A histidine on a β-strand is the most distinctive residue of the site considered here, where it lies among a second histidine, acidic loop residues and several aliphatic side chains. The site belongs to a HIT family protein from an unclassified Spiroplasma, and the binder is a nanobody of 120 residues. All structures and outcomes described here are computed, and none has been measured.

The target sequence is: MNNCIFCKIINREIPAYIIYEDDDVLAFLDIEPISKGHTLIIPKKHYQNLTETSDELIMKMGVINKKIALNILNKLKPQGLNYLINQEAIAGQVIFHYHQHIIPKYDAKNGLTINQNIINNDSYNLETIKKEICIK

The starting nanobody is: QVQLQESGGGLVQAGGSLRLSCAASGSIVRYYIMGWYRQAPGKEREFVAGINGEGRTIYADSVKGRFTISRDNDTVYLQMNSLKPEDTAVYYCAATLSELRFLGGSPPYWGQGTQVTVSS

Backbone model:
Amino acid sequence: MNNCIFCKIINREIPAYIIYEDDDVLAFLDIEPISKGHTLIIPKKHYQNLTETSDELIMKMGVINKKIALNILNKLKPQGLNYLINQEAIAGQVIFHYHQHIIPKYDAKNGLTINQNIINNDSYNLETIKKEICIK
Amino acid sequence: QVQLQESGGGLVQAGGSLRLSCAASGSIVRYYIMGWYRQAPGKEREFVAGINGEGRTIYADSVKGRFTISRDNDTVYLQMNSLKPEDTAVYYCAATLSELRFLGGSPPYWGQGTQVTVSS
Repeated sequence: MNNCIFCKIINREIPAYIIYEDDDVLAFLDIEPISKGHTLIIPKKHYQNLTETSDELIMKMGVINKKIALNILNKLKPQGLNYLINQEAIAGQVIFHYHQHIIPKYDAKNGLTINQNIINNDSYNLETIKKEICIK
Repeated sequence: QVQLQESGGGLVQAGGSLRLSCAASGSIVRYYIMGWYRQAPGKEREFVAGINGEGRTIYADSVKGRFTISRDNDTVYLQMNSLKPEDTAVYYCAATLSELRFLGGSPPYWGQGTQVTVSS
């Protein structure tokens, strides 16, 4: 049995604070938010992550993300927004139904903060990496 | 609301095994991300292992290969094998619906903790 919480929300088996819906996409508030207005945007079809999601749906979700972000900026008036997509457990994905976060930022101290462990630049060669991952 | 109750801690010799249990209560708790954190004296609480509602798991590097997290709907288990003295800590069960709060080590629901002591 599929215990994906996002699929259950799509099917109305679990209630959510839905702020956008069409035939392909659902957006709703995170009920354990890290800031006021923290929003999740998901496809209704279950894809595990961004790279498995159809191009057509990725494009549609991008436009919907912008619509929601504009409404958040207008209504909640944060000073900025973070957009976050995690892919695979090592990068912080815990729910394996593709989703994107919109996380309003009201001040520098609160909300999403970023911590980094920076790799020494001498450990890799940029020209080599460019050649390996360049798209035609 | 979610309530969490750990059990199964104790004293064990190095190389030994223990199995921790966390019983969770609350509506829809079977869909929660649940996990284990631990805190040794004088140290910050650190992530050990997590499991989502679909059974997908994640482990801290320090326990990978030795610990196994599993769940049966609203009960989560941590099988701890090949225990080392550095595994000595209070082990806390935690639960959240938030992927980001899980990552950040700030789940809204915690158990009271169970002591695990590994003797040399």

Residues are numbered sequentially along each chain, without an antibody scheme. In the starting model, CDR1 and CDR2 lie against the target's N-terminal region and the loop around its V94, while CDR3 runs past target E32 to the histidines H99 and H101. Each round makes one or more substitutions in the best design so far, called the template.

The first round introduces S106→R in CDR3, and predicted binding is probably indistinguishable from that of the template. Neither serine nor arginine makes a lasting contact with the target, so the added length and charge appear to have no partner. The starting design remains the template.

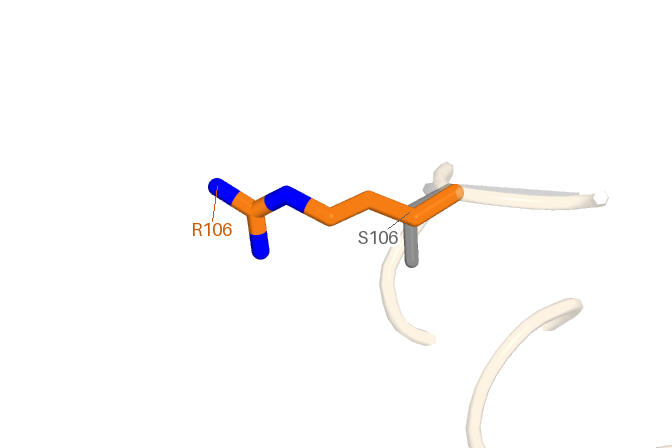
Binder S106→R, with the old side chain gray and the new one orange; target residues, blue in the close-ups, are too distant to be drawn here. Each close-up shows one of several predicted models, with close polar atoms joined by dashes; the text follows the consensus of the predictions, so the two can differ.

In the R56→T variant, the interaction with the target is predicted to be preserved. This CDR2 arginine hydrogen-bonds to target Q48 and rests against target F96. Threonine keeps only the F96 contact, while binder E54 gains a hydrogen bond to the backbone of target C4. Either the Q48 bond is worth little or the new bond offsets it. The template is unchanged.

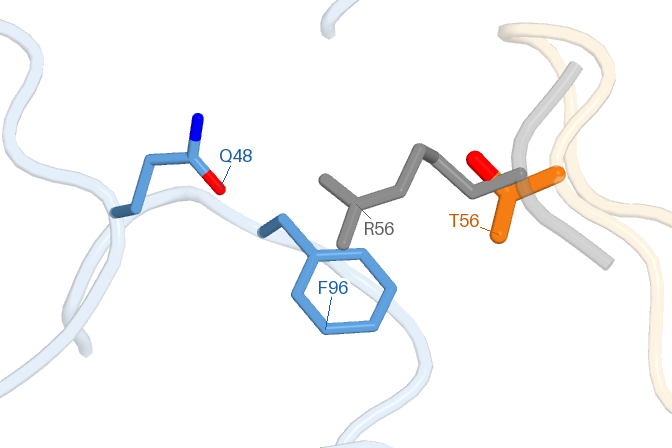
Binder R56→T beside target Q48 and F96.

Were the binder to take on R56→I/R101→G, the expected result would be weaker binding. Isoleucine, like threonine, stays against target F96 and gives up Q48. In CDR3, glycine removes the side chain that lay along target E32 and I34. Binder L100 picks up I34, but binder I33 and E99 both lose contacts with target I95. The tolerance already seen at position 56 points toward the glycine, although this pair cannot establish the cause. Neither substitution is kept.

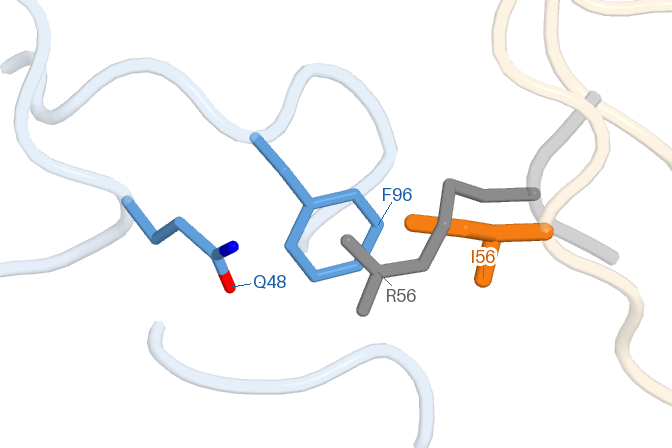
Binder R56→I with target Q48 and F96.

Under T96→S, modelled binding to the target is better. Both side chains offer a hydroxyl from CDR3 to target E32, so the differences arise nearby: binder L97 now lies against E32 and binder L100 against target I34, while binder I33 leaves target I95. Removing the threonine methyl may let the loop settle more closely without sacrificing its hydrogen bond. S96 enters the template.

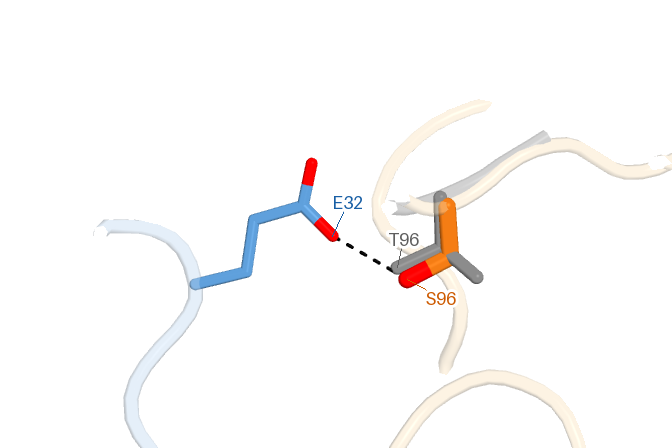
Binder T96→S next to target E32.

One would expect the N52→K/E99→L variant to bind the target far more weakly than the template does. In the template, N52 of CDR2 hydrogen-bonds to the backbone of target V94, and E99 of CDR3 bonds to the backbone of target V94 and I95 and to target H99 and H101. The variant cannot be placed reliably on the target, so its contacts are unknown. A leucine side chain cannot accept hydrogen bonds, and lysine is longer than asparagine and charged, so either could be responsible. Both are discarded.

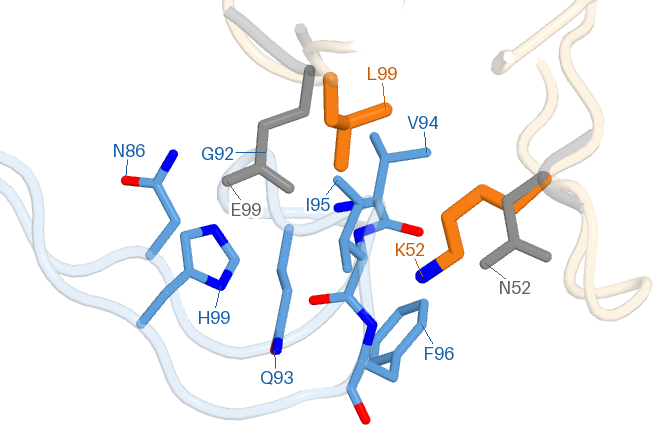
Binder N52→K/E99→L, laid onto the earlier design's pose, with target residues including Q93, V94, I95 and H99.

Relative to the template, R101→G alone makes the computed interaction weaker. The arginine lies against target E32, whereas glycine has no persistent contact. Binder L97 also loses its packing against E32, and L100 its contact with target I34, and new contacts from binder N52 and S98 evidently do not compensate. Arginine may complement the acidic E32, or glycine may leave CDR3 too flexible. The result supports the earlier suspicion about the glycine, and R101 stays.

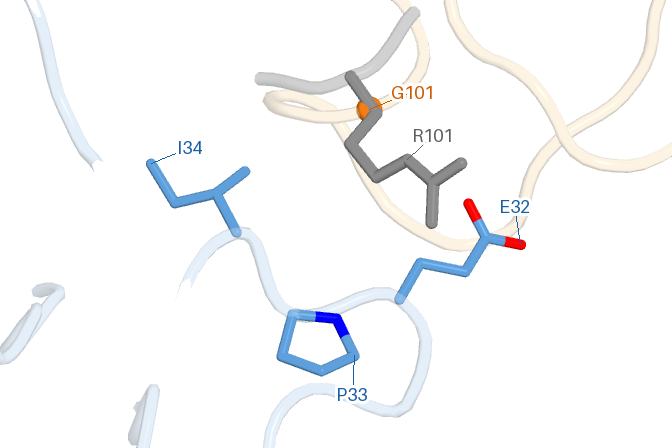
Binder R101→G near target E32, P33 and I34.

With L100→I, the design is probably indistinguishable from the template in predicted affinity. Both isomers reach from CDR3 to target I34, L84 and H101, although binder L97 no longer packs against target E32 in the variant. This largely nonpolar patch seems to accept either branching pattern. The template keeps leucine.

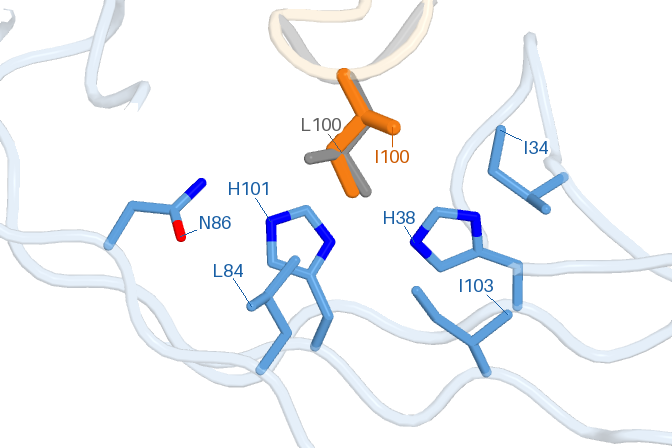
Binder L100→I among target I34, H38, L84, N86, H101 and I103.

In the L100→N variant, the modelled interaction is greatly weakened. Asparagine still touches target I34 and forms a hydrogen bond to target H101, and binder I33 regains target I95, but the contact with target L84 disappears. Since isoleucine is tolerated, the likely requirement is hydrophobic bulk, and the new bond probably fails to repay the cost of taking an amide out of water. Leucine is again retained.

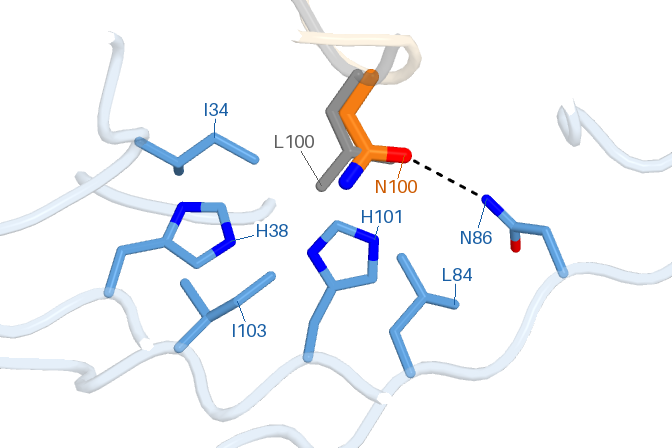
Binder L100→N with target residues including I34, L84 and H101.

Were the binder to take on S98→N, the result would be a predicted improvement in binding. Serine at this CDR3 position engages target E32 only through its own main chain. Asparagine keeps that bond, adds another to the E32 backbone, and both touches and hydrogen-bonds to target D30. Binder I33 also recovers target I95. Here the amide finds polar partners that serine is presumably too short to reach, and N98 is carried forward with S96.

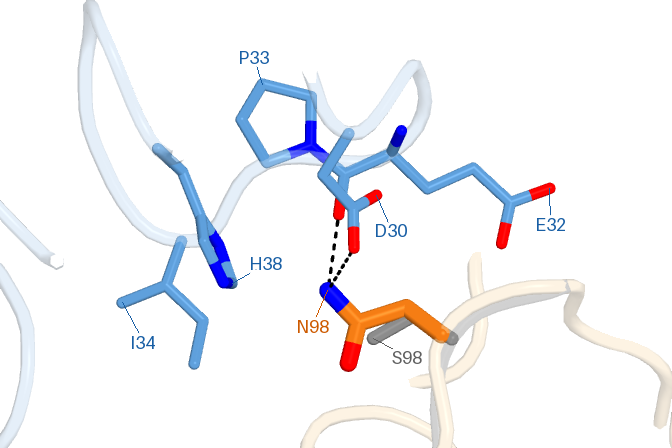
Binder S98→N alongside target D30, E32, P33, I34 and H38.

Under L100→I, now made in the template containing N98, predicted binding is essentially unaffected. Isoleucine again meets target I34, L84 and H101, and no other contact shifts. The equivalence of the isomers thus survives a change close by in the loop, and L100 remains.

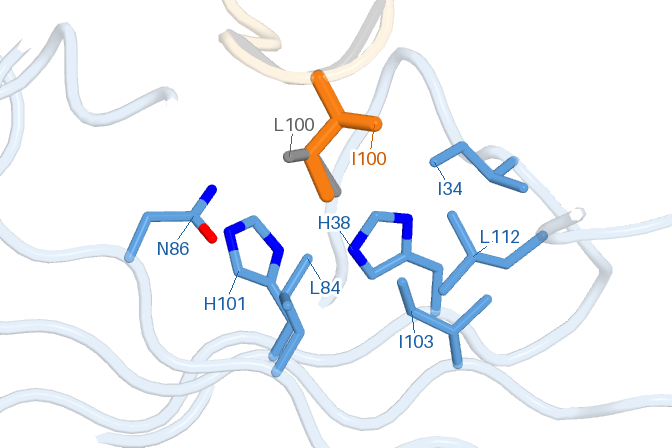
Binder L100→I with target residues including I34, L84, H101 and L112.

One would expect the R56→I variant to bind about as tightly as the template. The bond to target Q48 goes and the contact with target F96 persists, this time with no gain elsewhere. The Q48 bond therefore seems dispensable, perhaps because water can serve its partners equally well. The substitution is not adopted.

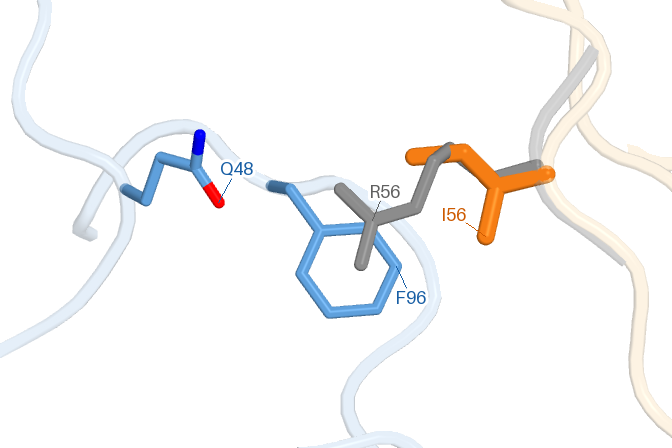
Binder R56→I beside target Q48 and F96.

Relative to the template, I33→Y/L103→P makes the predicted interaction much weaker. Tyrosine in CDR1 retains the isoleucine's contacts with target V94 and I95, but proline in CDR3 only grazes V94, where leucine covered both it and target G92. Binder E54 and I58 lose target C4 and A89, respectively, and binder E99 trades target Q93 for new contacts that include target N86. A bulky ring or a constrained backbone could each displace the loops, and their effects cannot be separated here. The template stands.

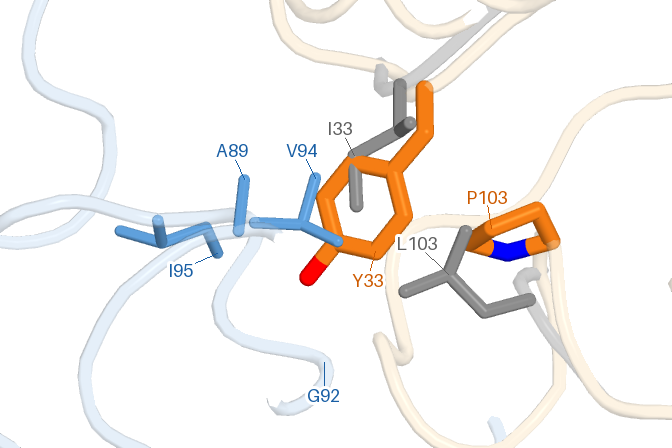
Binder I33→Y/L103→P around target A89, G92, V94 and I95.

With G53→S/R56→Y, both in CDR2, predicted binding is probably tighter than the template's. Serine preserves the glycine's main-chain bond to target N3 and adds a bond to that residue's backbone. Tyrosine gives up target Q48 and lies against target F96, where an aromatic ring may pack better than threonine or isoleucine does. Neither substitution is tested alone, so the credit belongs to the pair, and both join the template.

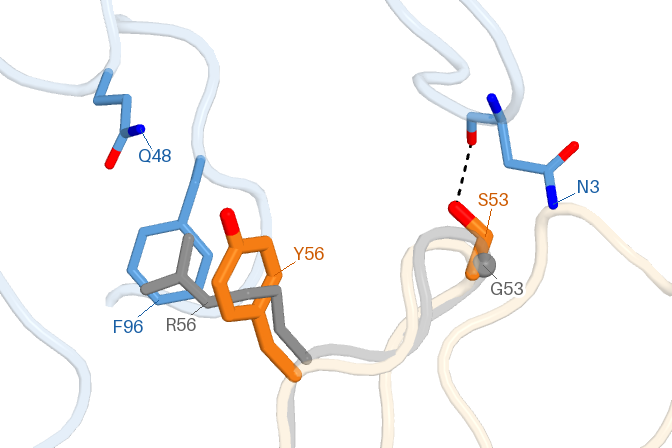
Binder G53→S/R56→Y with target N3, Q48 and F96.

In the N98→I variant, the computed interaction is severely weakened. Isoleucine finds nonpolar neighbours in target F6, L40 and I95, but the hydrogen bonds from this position to target D30 and E32 vanish, including the main-chain bond that serine also made. Binder E99 loses its bond to target H101 as well. Hydrophobic contact is apparently a poor exchange for this polar network, and N98 is kept.

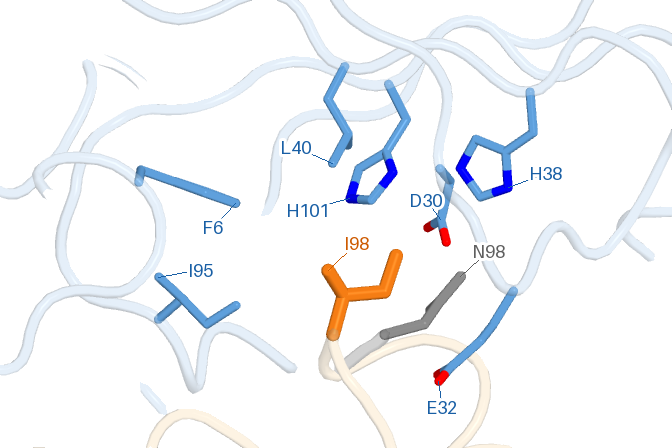
Binder N98→I among target residues including F6, D30, E32, L40 and I95.

Were the binder to take on L97→F/L103→F, a large loss of binding would be expected. F97 keeps the leucine's contacts with target I5, I31 and E32 and extends to target F6, I9, D30 and L40, while F103 holds target V94 but loses G92. Once more, binder E99 loses its bond to target H101. The larger rings may push CDR3 out of position even as they touch more of the target, though neither can be blamed individually. Both leucines stay.

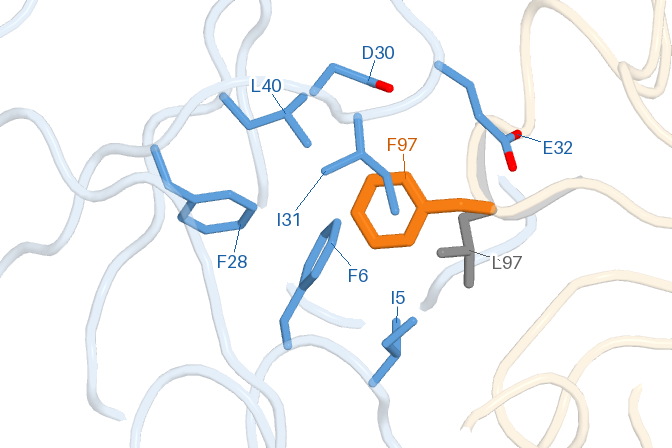
Binder L97→F with target I5, F6, F28, D30, I31, E32 and L40.

Under E99→V, predicted binding is far worse. Valine is short and nonpolar, and its side chain cannot reproduce the glutamate's bonds to target H99, H101 and the backbone of target V94 and I95. No dependable bound arrangement emerges for the variant. This single substitution suggests that losing the carboxylate could also suffice to explain N52→K/E99→L, and E99 is retained.

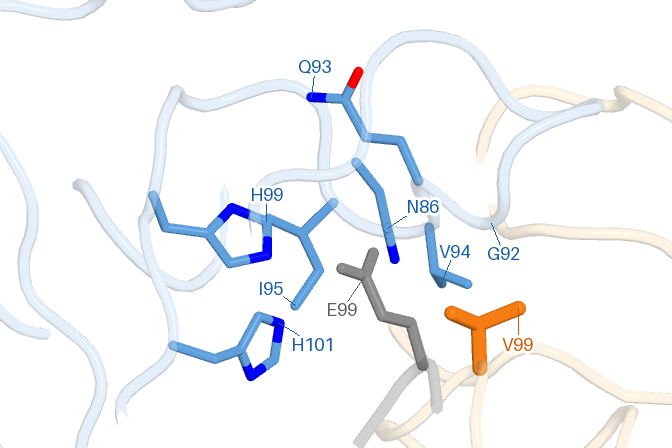
Binder E99→V with target residues including V94, I95, H99 and H101.

The best design overall carries G53→S/R56→Y/T96→S/S98→N and is predicted to bind far better than the starting nanobody.

Its sequence is: QVQLQESGGGLVQAGGSLRLSCAASGSIVRYYIMGWYRQAPGKEREFVAGINSEGYTIYADSVKGRFTISRDNDTVYLQMNSLKPEDTAVYYCAASLNELRFLGGSPPYWGQGTQVTVSS

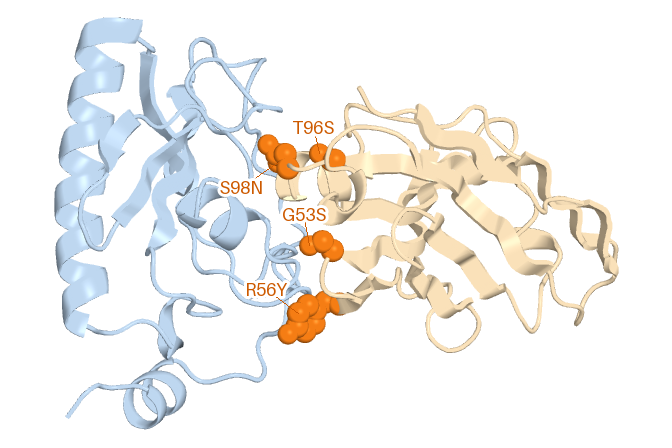
The whole final complex, with the target pale blue, the binder pale orange and the side chains that differ from the start as orange spheres.

The predictions favor a binder whose CDR3 places polar groups precisely and flanks them with aliphatic side chains of moderate size. They call for glutamate at 99, facing the target's histidines and its V94–I95 backbone, with serine at 96 and asparagine at 98 serving the acidic stretch at target D30 and E32. Position 100 is best filled by leucine or isoleucine against target I34, L84 and H101, and arginine is preferred to glycine at 101. In CDR2, serine at 53 and tyrosine at 56 are favored together, although 56 also tolerates threonine and isoleucine. Arginine at binder position 106 offers no evident benefit.

The predictions disfavor nonpolar replacements at binder positions 98 and 99, an amide at 100, and the pairs I33→Y/L103→P and L97→F/L103→F. On this target, added contacts appear to help when they suit the local chemistry and leave the hydrogen bonds of CDR3 intact.